Researcher: The target is a metallophosphoesterase from Paenibacillus: MNMTQPIQEQDRFVQKEGHLVSDMGGEKVMMSIQSGRYYNLGSTGGHIWELIAEERTLAELVDALASEYEIEPEICRVQVVQFLEHLTREGLINVTRGA

The starting nanobody, numbered sequentially, is: ELQLVESGGGLVQAGGSLTVSCAASGRIFGFAFMAWSRQAPGKERELVAGIDTNGRAQYADTVKGRFTISRDNAKNTLYLQMNSLKPEDTAMYYCAAVRVRSRGVGEAEVYWGQGTQVTVSG

Predicted complex (target, then binder):
Amino acid sequence: MNMTQPIQEQDRFVQKEGHLVSDMGGEKVMMSIQSGRYYNLGSTGGHIWELIAEERTLAELVDALASEYEIEPEICRVQVVQFLEHLTREGLINVTRGA
Amino acid sequence: ELQLVESGGGLVQAGGSLTVSCAASGRIFGFAFMAWSRQAPGKERELVAGIDTNGRAQYADTVKGRFTISRDNAKNTLYLQMNSLKPEDTAMYYCAAVRVRSRGVGEAEVYWGQGTQVTVSG
């Protein structure tokens, strides 16, 4: 049992294996074999999912997405954190806390 | 209206092989996934294998290396090839077509067949 801590800039995130992803009209839709559950990640969430095919820090994700979508980094950070917290709760990603 | 009809179940000896099929009446192109689930007596239904529109597949750990899911879009048919069958694979096998409409974590629209029984004797 882990106490939940806020996601920090140097925390690292990567996809867990065992999920199937389909691209449906520019949105990513996911099936988790292990949980038997299905998710629509949307287009932006799908982009985050693609970026974490390799292990990425929150800082790296925010930098890439803020640049891509031309939005304020702090606004981007809030949205990315909310999405990553959701994926973590669902057991879809691995989180490694930064040093 | 999508209808799914499974066939090909039966009695098979442990170590044997069996292929079950699922015929779809209606178009399956708009579905994100097709899948096989199974339910043994007294147990909950479990997802066994899934396949996406590009033919990529994922499997439950209990069947990896033994089962292969495939689809034939021209025939509107989903297959599950089951090799090295064990008595614990005995179950009713259900075909599913999965559509996901809500964003984020949520319930999908799942269309189920009536199932086909696979019984593996030792």

Modeller: All structures and outcomes here are computed, and no experiment supports them.

Researcher: What does Gln58Leu/Arg103Lys/Gly104Leu do to the binder?

Modeller: In CDR2, Gln58 rests against target Gly18, Leu20 and Ile33. In CDR3, Arg103 grazes target Glu27, and Gly104 shares a backbone hydrogen bond with target Asn40. Predicted affinity is about level, so the starting design remains the reference, our best so far. Leu58 adds target His19 and Lys103 forms a salt bridge with Glu27, but the backbone bond disappears. Gains and losses may cancel.

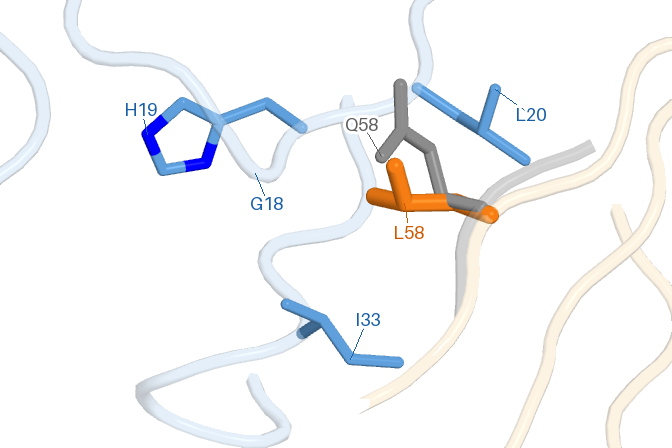
Gln58Leu beside target Gly18, His19, Leu20 and Ile33, with the old side chain gray, the new orange and target residues blue. Dashes in these pictures mark polar contacts in a single prediction; only those that persist from model to model count as bonds in the text.

Researcher: And Gly50Ser/Val98Tyr?

Modeller: Gly50 skims target Leu20, Met31 and Ile33, while Val98 lies against target Tyr38. Predicted affinity falls sharply, and no reliable pose emerges. Either larger side chain might crowd the interface.

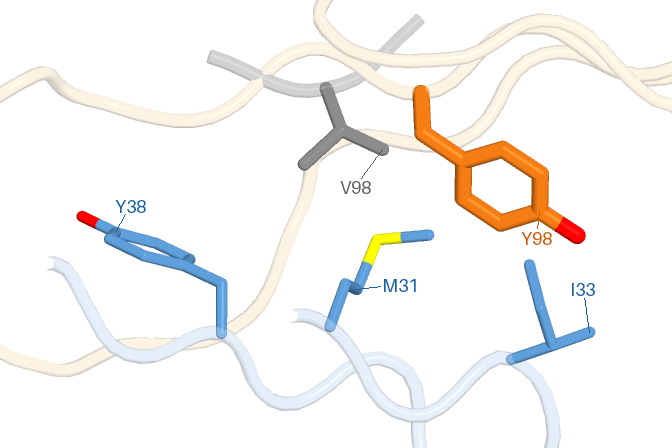
Val98Tyr with target Met31, Ile33 and Tyr38.

Researcher: What about Ala32Ser/Asp52His?

Modeller: Ala32, in CDR1, touches target Met24 and Val29, and its backbone hydrogen-bonds to target Ser22. Asp52 brushes target residues 20 to 22. The pair is far inferior by the score. Without a trustworthy pose, the cause stays open.

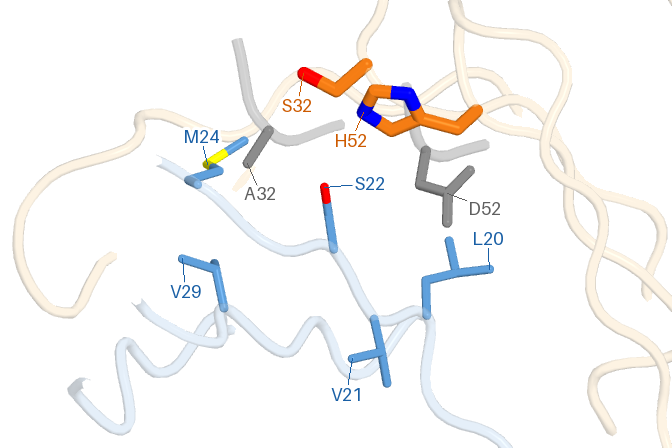
Ala32Ser/Asp52His near target Leu20, Ser22, Met24 and Val29.

Researcher: How does Gln58Val fare?

Modeller: It replaces the polar side chain on target Gly18, Leu20 and Ile33. Predicted affinity rises, making this the reference. Val58 keeps Leu20 and Ile33, and probably suits these hydrophobic neighbours better, even though binder Ala32 loses its contacts with target Ser22 and Val29.

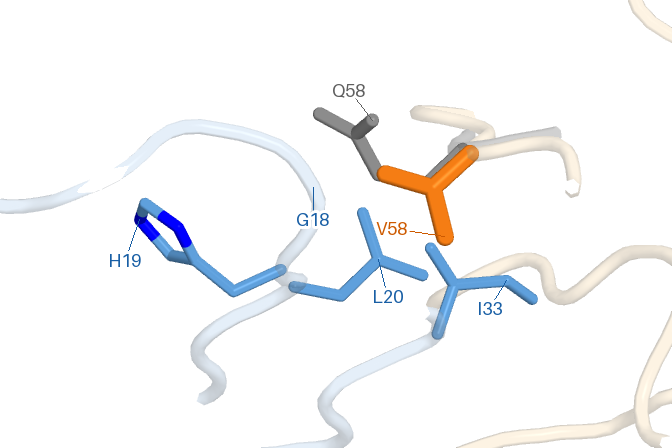
Gln58Val beside target Gly18, His19, Leu20 and Ile33.

Researcher: What follows from Gly50Asp/Ile51Val/Val110Ile?

Modeller: All three have only glancing target contacts: Gly50 with Leu20, Met31 and Ile33, Ile51 with Leu20, and Val110 with Tyr38. Predicted affinity falls steeply, leaving no dependable pose. Burying aspartate against a hydrophobic patch could be costly, though this round does not isolate it.

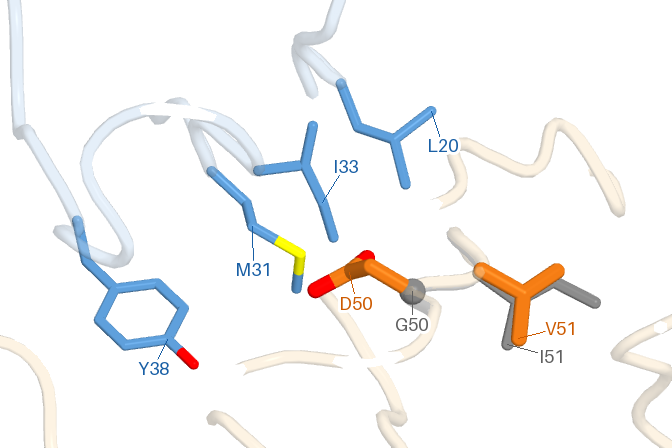
Gly50Asp/Ile51Val laid onto the earlier pose, with target Leu20, Met31 and Ile33.

Researcher: And Ala32Tyr/Arg56Lys?

Modeller: Ala32 now contacts target Met24, and Arg56 just reaches target Leu20. The result is inferior by the score. Tyr32 gains no partner despite its bulk, Lys56 settles against Leu20, and CDR3 contacts shift. Either replacement could be responsible.

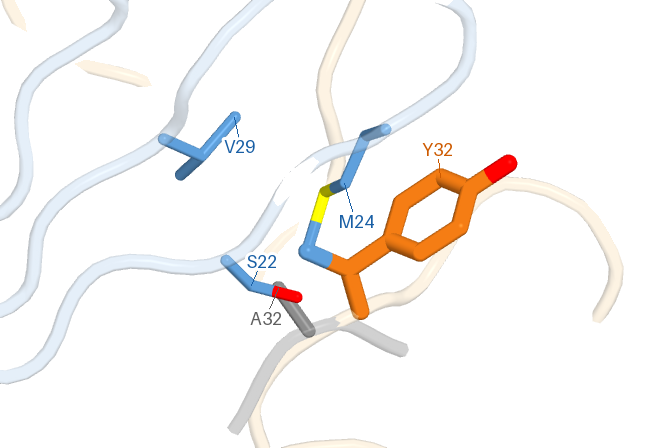
Ala32Tyr near target Ser22, Met24 and Val29.

Researcher: What does Val110Ala do alone?

Modeller: Val110 sits at the edge of target Tyr38. Predicted affinity falls. Ala110 does meet that ring, but binder Gly104 loses its bond to target Asn40, and Val105 leaves target Tyr39. Position 110 may influence how the whole loop sits.

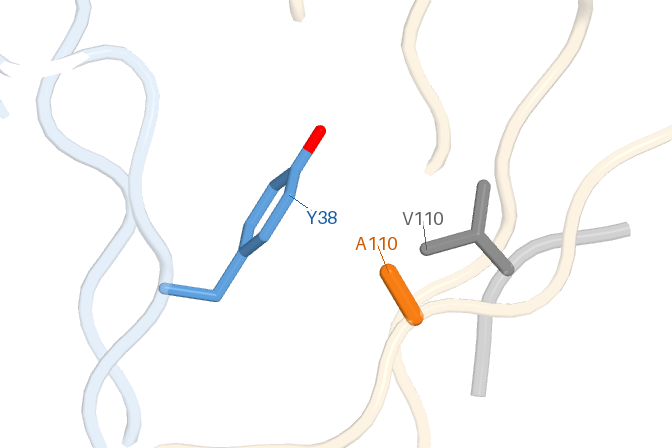
Val110Ala beside target Tyr38.

Researcher: How about Val105Tyr?

Modeller: Val105 touches target Arg37, Tyr39 and Glu90. By the score, tyrosine is inferior. It lies against target Leu41 and Phe83 instead, and binder Gly104 again loses its backbone bond, suggesting that the ring displaces CDR3.

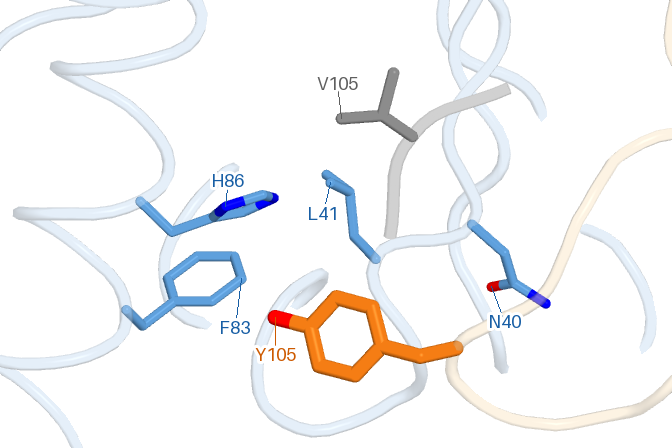
Val105Tyr near target Asn40, Leu41, Phe83 and His86, with the old binder laid onto the new pose.

Researcher: What happens with Ala35Val/Arg56Lys?

Modeller: Ala35 lightly contacts target Met31, as Arg56 does target Leu20. Predicted affinity falls. Both contacts become fuller, but the binder's framework Leu47 loses Met31. Lys56 features in two inferior variants, which casts suspicion on it without settling the matter.

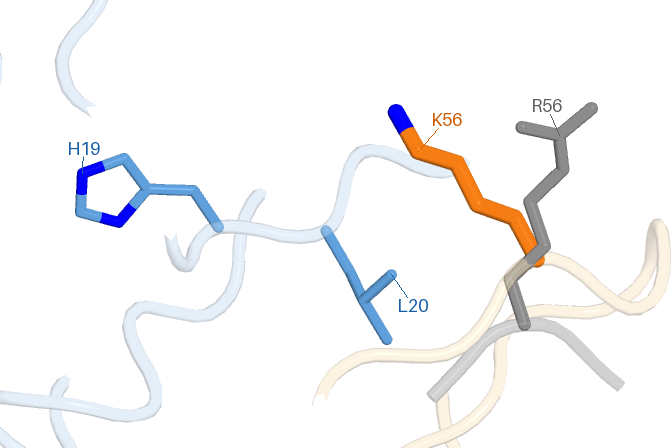
Arg56Lys beside target His19 and Leu20.

Researcher: And Gly30Ile, in CDR1?

Modeller: Gly30 grazes target Met24. The variant is inferior by the score. Ile30 takes over Met24 from binder Ala32, and Gly104 loses its bond to target Asn40, so the new contact seems to come at the expense of existing ones.

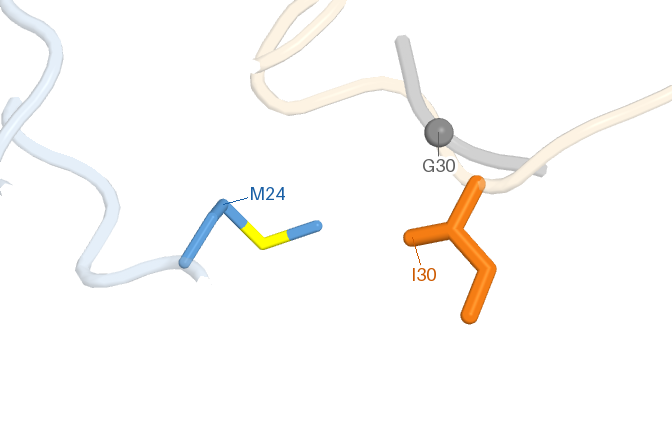
Gly30Ile beside target Met24.

Researcher: What comes of Arg101Ala/Ala108Leu?

Modeller: Arg101 has a backbone hydrogen bond to target Asn40, and Ala108 rests on target Tyr38. Predicted affinity rises, and this becomes the reference. Ala101 has no stable contact, whereas Leu108 spans target Val29, Tyr38, Tyr39 and Asn40. That broader packing plausibly helps, although removing arginine may also matter. The bond from binder Gly104 is lost here too, so it is not indispensable.

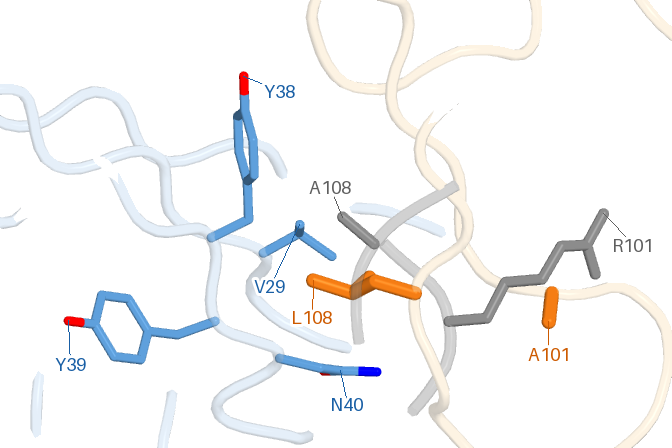
Arg101Ala/Ala108Leu with target Val29, Tyr38, Tyr39 and Asn40.

Researcher: What about Phe33Tyr/Ala57Ile/Gly106Asn?

Modeller: Phe33 covers target residues 20 to 22, 29 to 31 and Tyr38. Ala57 skims target Leu20, and the Gly106 backbone bonds to target Asn40. Predicted affinity falls. Tyr33 hydrogen-bonds to target Ser22 and nearby backbone, Ile57 stays peripheral, and Asn106 touches Asn40 without the bond. The new bonds may not repay the cost of burying a hydroxyl, or losing glycine may strain CDR3.

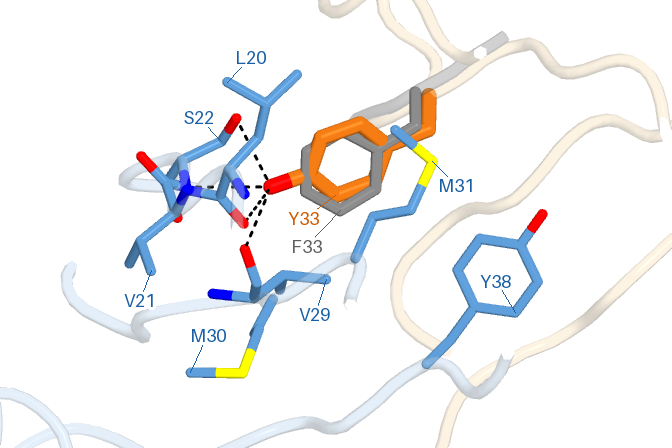
Phe33Tyr among target Leu20, Ser22, Val29, Met31 and Tyr38.

Researcher: And Phe33Val/Val100Ile/Leu108Phe?

Modeller: Phe33 and Leu108 both lie across the target's strands, sharing its Val29 and Tyr38, while Val100 brushes its Met24, Glu27, Val29 and Asn40. This is far inferior by the score, with no credible pose. Shrinking one anchor while enlarging another probably spoils the fit.

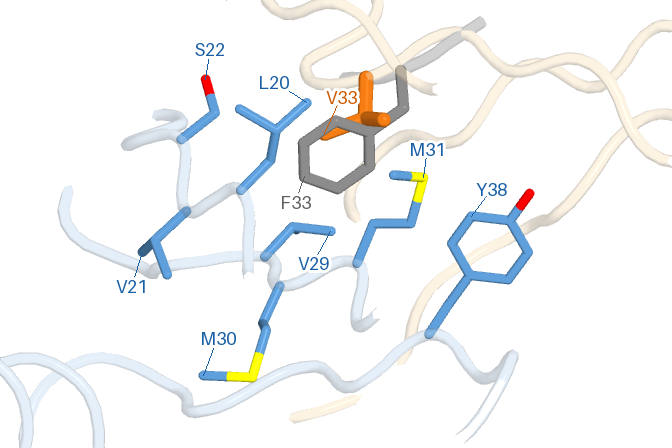
Phe33Val among target Leu20, Val29, Met31 and Tyr38.

Researcher: How does Ala32Val/Val58Leu/Val110Pro compare?

Modeller: Ala32 meets target Met24 and Val29, Val58 target Leu20 and Ile33, and Val110 target Tyr38. The combination is superior by the score and becomes the reference. Val32 and Pro110 keep those partners, Leu58 adds target Gly18, His19 and Met31, and the Gly104 backbone bonds to target Glu27 and Asn40. Wider packing or a proline-stiffened loop could contribute, but neither is isolated, and Leu58 also appears in the level first round.

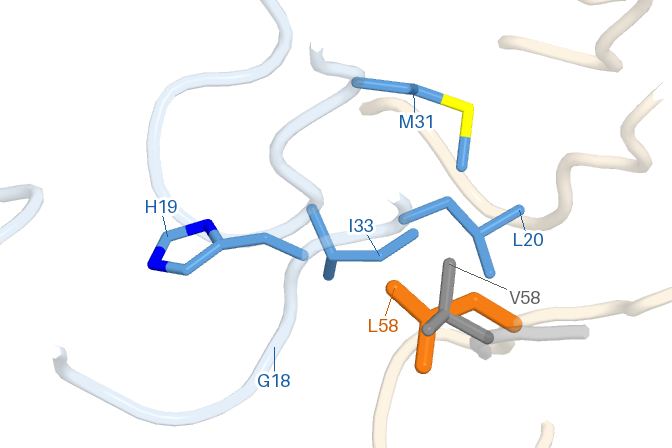
Val58Leu beside target Gly18, His19, Leu20, Met31 and Ile33.

Researcher: What does Phe33Asp do?

Modeller: The ring currently lies on target Leu20, Val29, Met30 and Met31. Predicted affinity falls. Asp33 bonds to target Ser22 and touches target Met24 and Met31, but binder Val32 and Leu47 lose packing. A small, charged group appears to be a poor substitute on this hydrophobic surface.

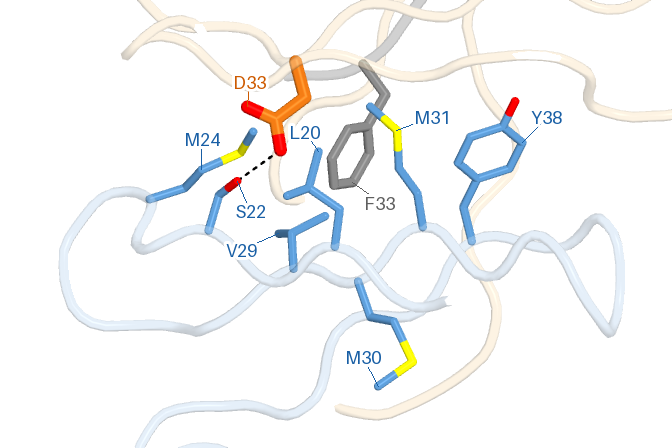
Phe33Asp among target Leu20, Ser22, Met24, Val29 and Met31.

Researcher: And Leu108Tyr?

Modeller: Leu108 contacts target Val29 and residues 38 to 40, pairing backbones with Tyr38. Tyrosine proves inferior by the score. It keeps the pairing but loses Val29, while binder Glu107 approaches the like-charged target Glu90 and CDR3 loses contacts with target Glu27. The ring probably nudges the loop out of position.

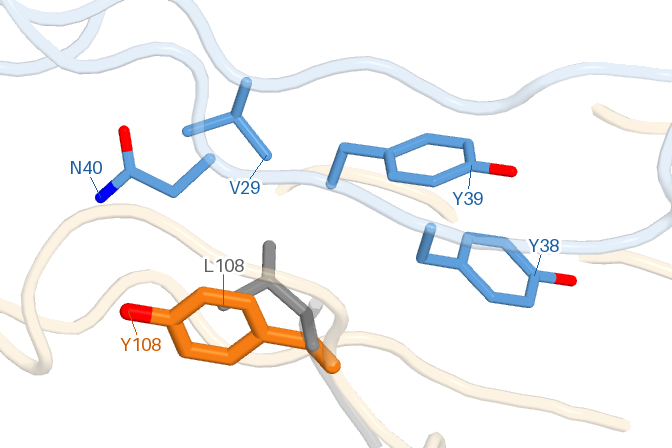
Leu108Tyr beside target Val29, Tyr38, Tyr39 and Asn40.

Researcher: What happens with Val32Phe/Ile51Tyr/Arg103Asn?

Modeller: Val32 touches target Met24 and Val29, and Ile51 grazes target Leu20. Arg103 lies against target Glu27 and bonds to the backbone of target Gly25. Predicted affinity falls. The rings add little contact, Asn103 only brushes target Asn40, and binder Gly104 loses its bond to Glu27. Those lost polar contacts may explain the decline.

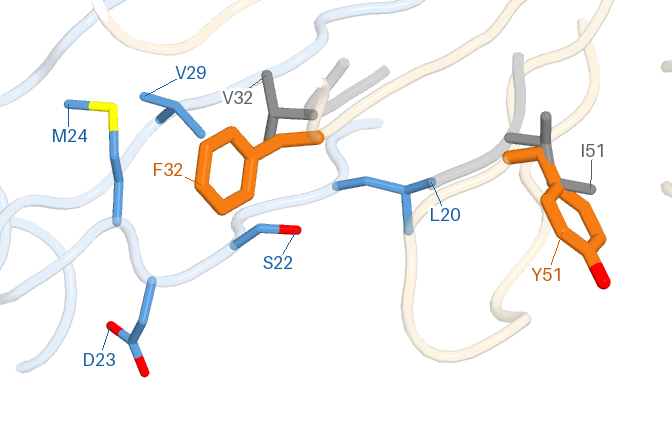
Val32Phe/Ile51Tyr near target Leu20, Ser22, Met24 and Val29.

Researcher: How about Gly50Phe/Leu108Val?

Modeller: Gly50 skims target Leu20 and Met31, and Leu108 bridges target Val29 and residues 38 to 40. The fall in predicted affinity is large. Phe50 contacts target Leu20 and residues 31 to 33, but Val108 retains only Tyr38, and binder Gly104 loses its hydrogen bonds. The ring may wedge the surfaces apart while valine covers too little.

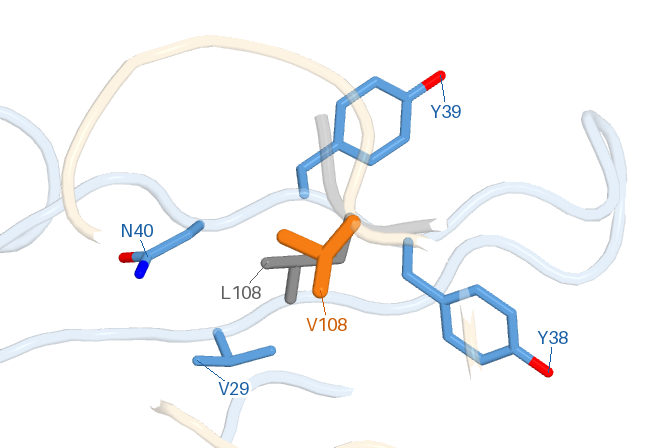
Leu108Val beside target Val29, Tyr38, Tyr39 and Asn40.

Researcher: And Ala57Thr?

Modeller: Ala57 scarcely reaches target Leu20. Predicted affinity is essentially unchanged, and the reference stands. Thr57 is just as peripheral, which probably explains the tolerance.

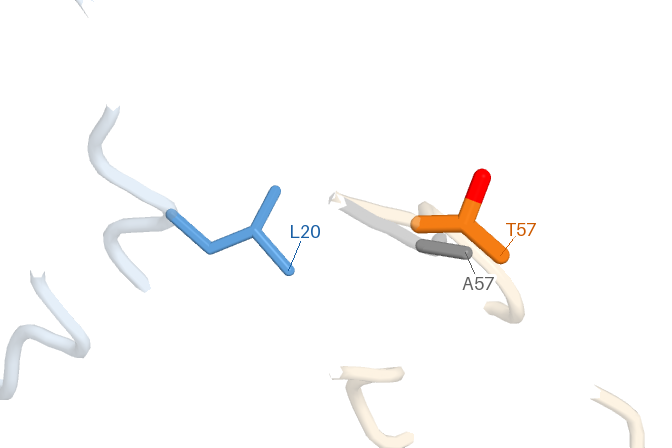
Ala57Thr beside target Leu20.

Researcher: Which design is best overall?

Modeller: The one carrying Ala32Val/Gln58Leu/Arg101Ala/Ala108Leu/Val110Pro. It is far superior to the start by the score, with a confidently predicted interface. Its sequence is: ELQLVESGGGLVQAGGSLTVSCAASGRIFGFVFMAWSRQAPGKERELVAGIDTNGRALYADTVKGRFTISRDNAKNTLYLQMNSLKPEDTAMYYCAAVRVASRGVGELEPYWGQGTQVTVSG

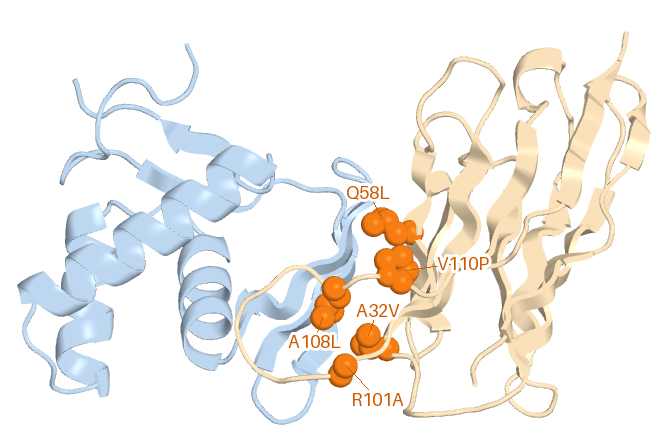
The final complex, with the target pale blue, the binder pale orange and side chains differing from the start as orange spheres.

Researcher: What does this target want from a binder?

Modeller: The predictions favor hydrophobic side chains of fitting size across its strands. Binder Phe33 covers target Leu20, Val29, Met30 and Met31, with Val32 alongside on target Met24 and Val29. Binder Leu58 and Leu47 share target Met31 and Ile33, while Val98, Leu108 and Pro110 gather around target Tyr38. CDR3 adds polar contacts: backbone bonds to target Glu27, Tyr38 and Asn40, a bond from Arg103 to target Gly25, and a salt bridge from Glu107 to target Arg37.

They also favor keeping binder Gly50, since every variant replacing it does far worse, though always alongside other replacements. On their own, aspartate at binder position 33, tyrosine at 105 or 108, isoleucine at 30 and alanine at 110 each lower predicted affinity. The favored pattern is a phenyl ring at 33 with medium aliphatic side chains at 32, 58 and 108, avoiding charge on the hydrophobic patch and bulk that displaces neighbouring contacts.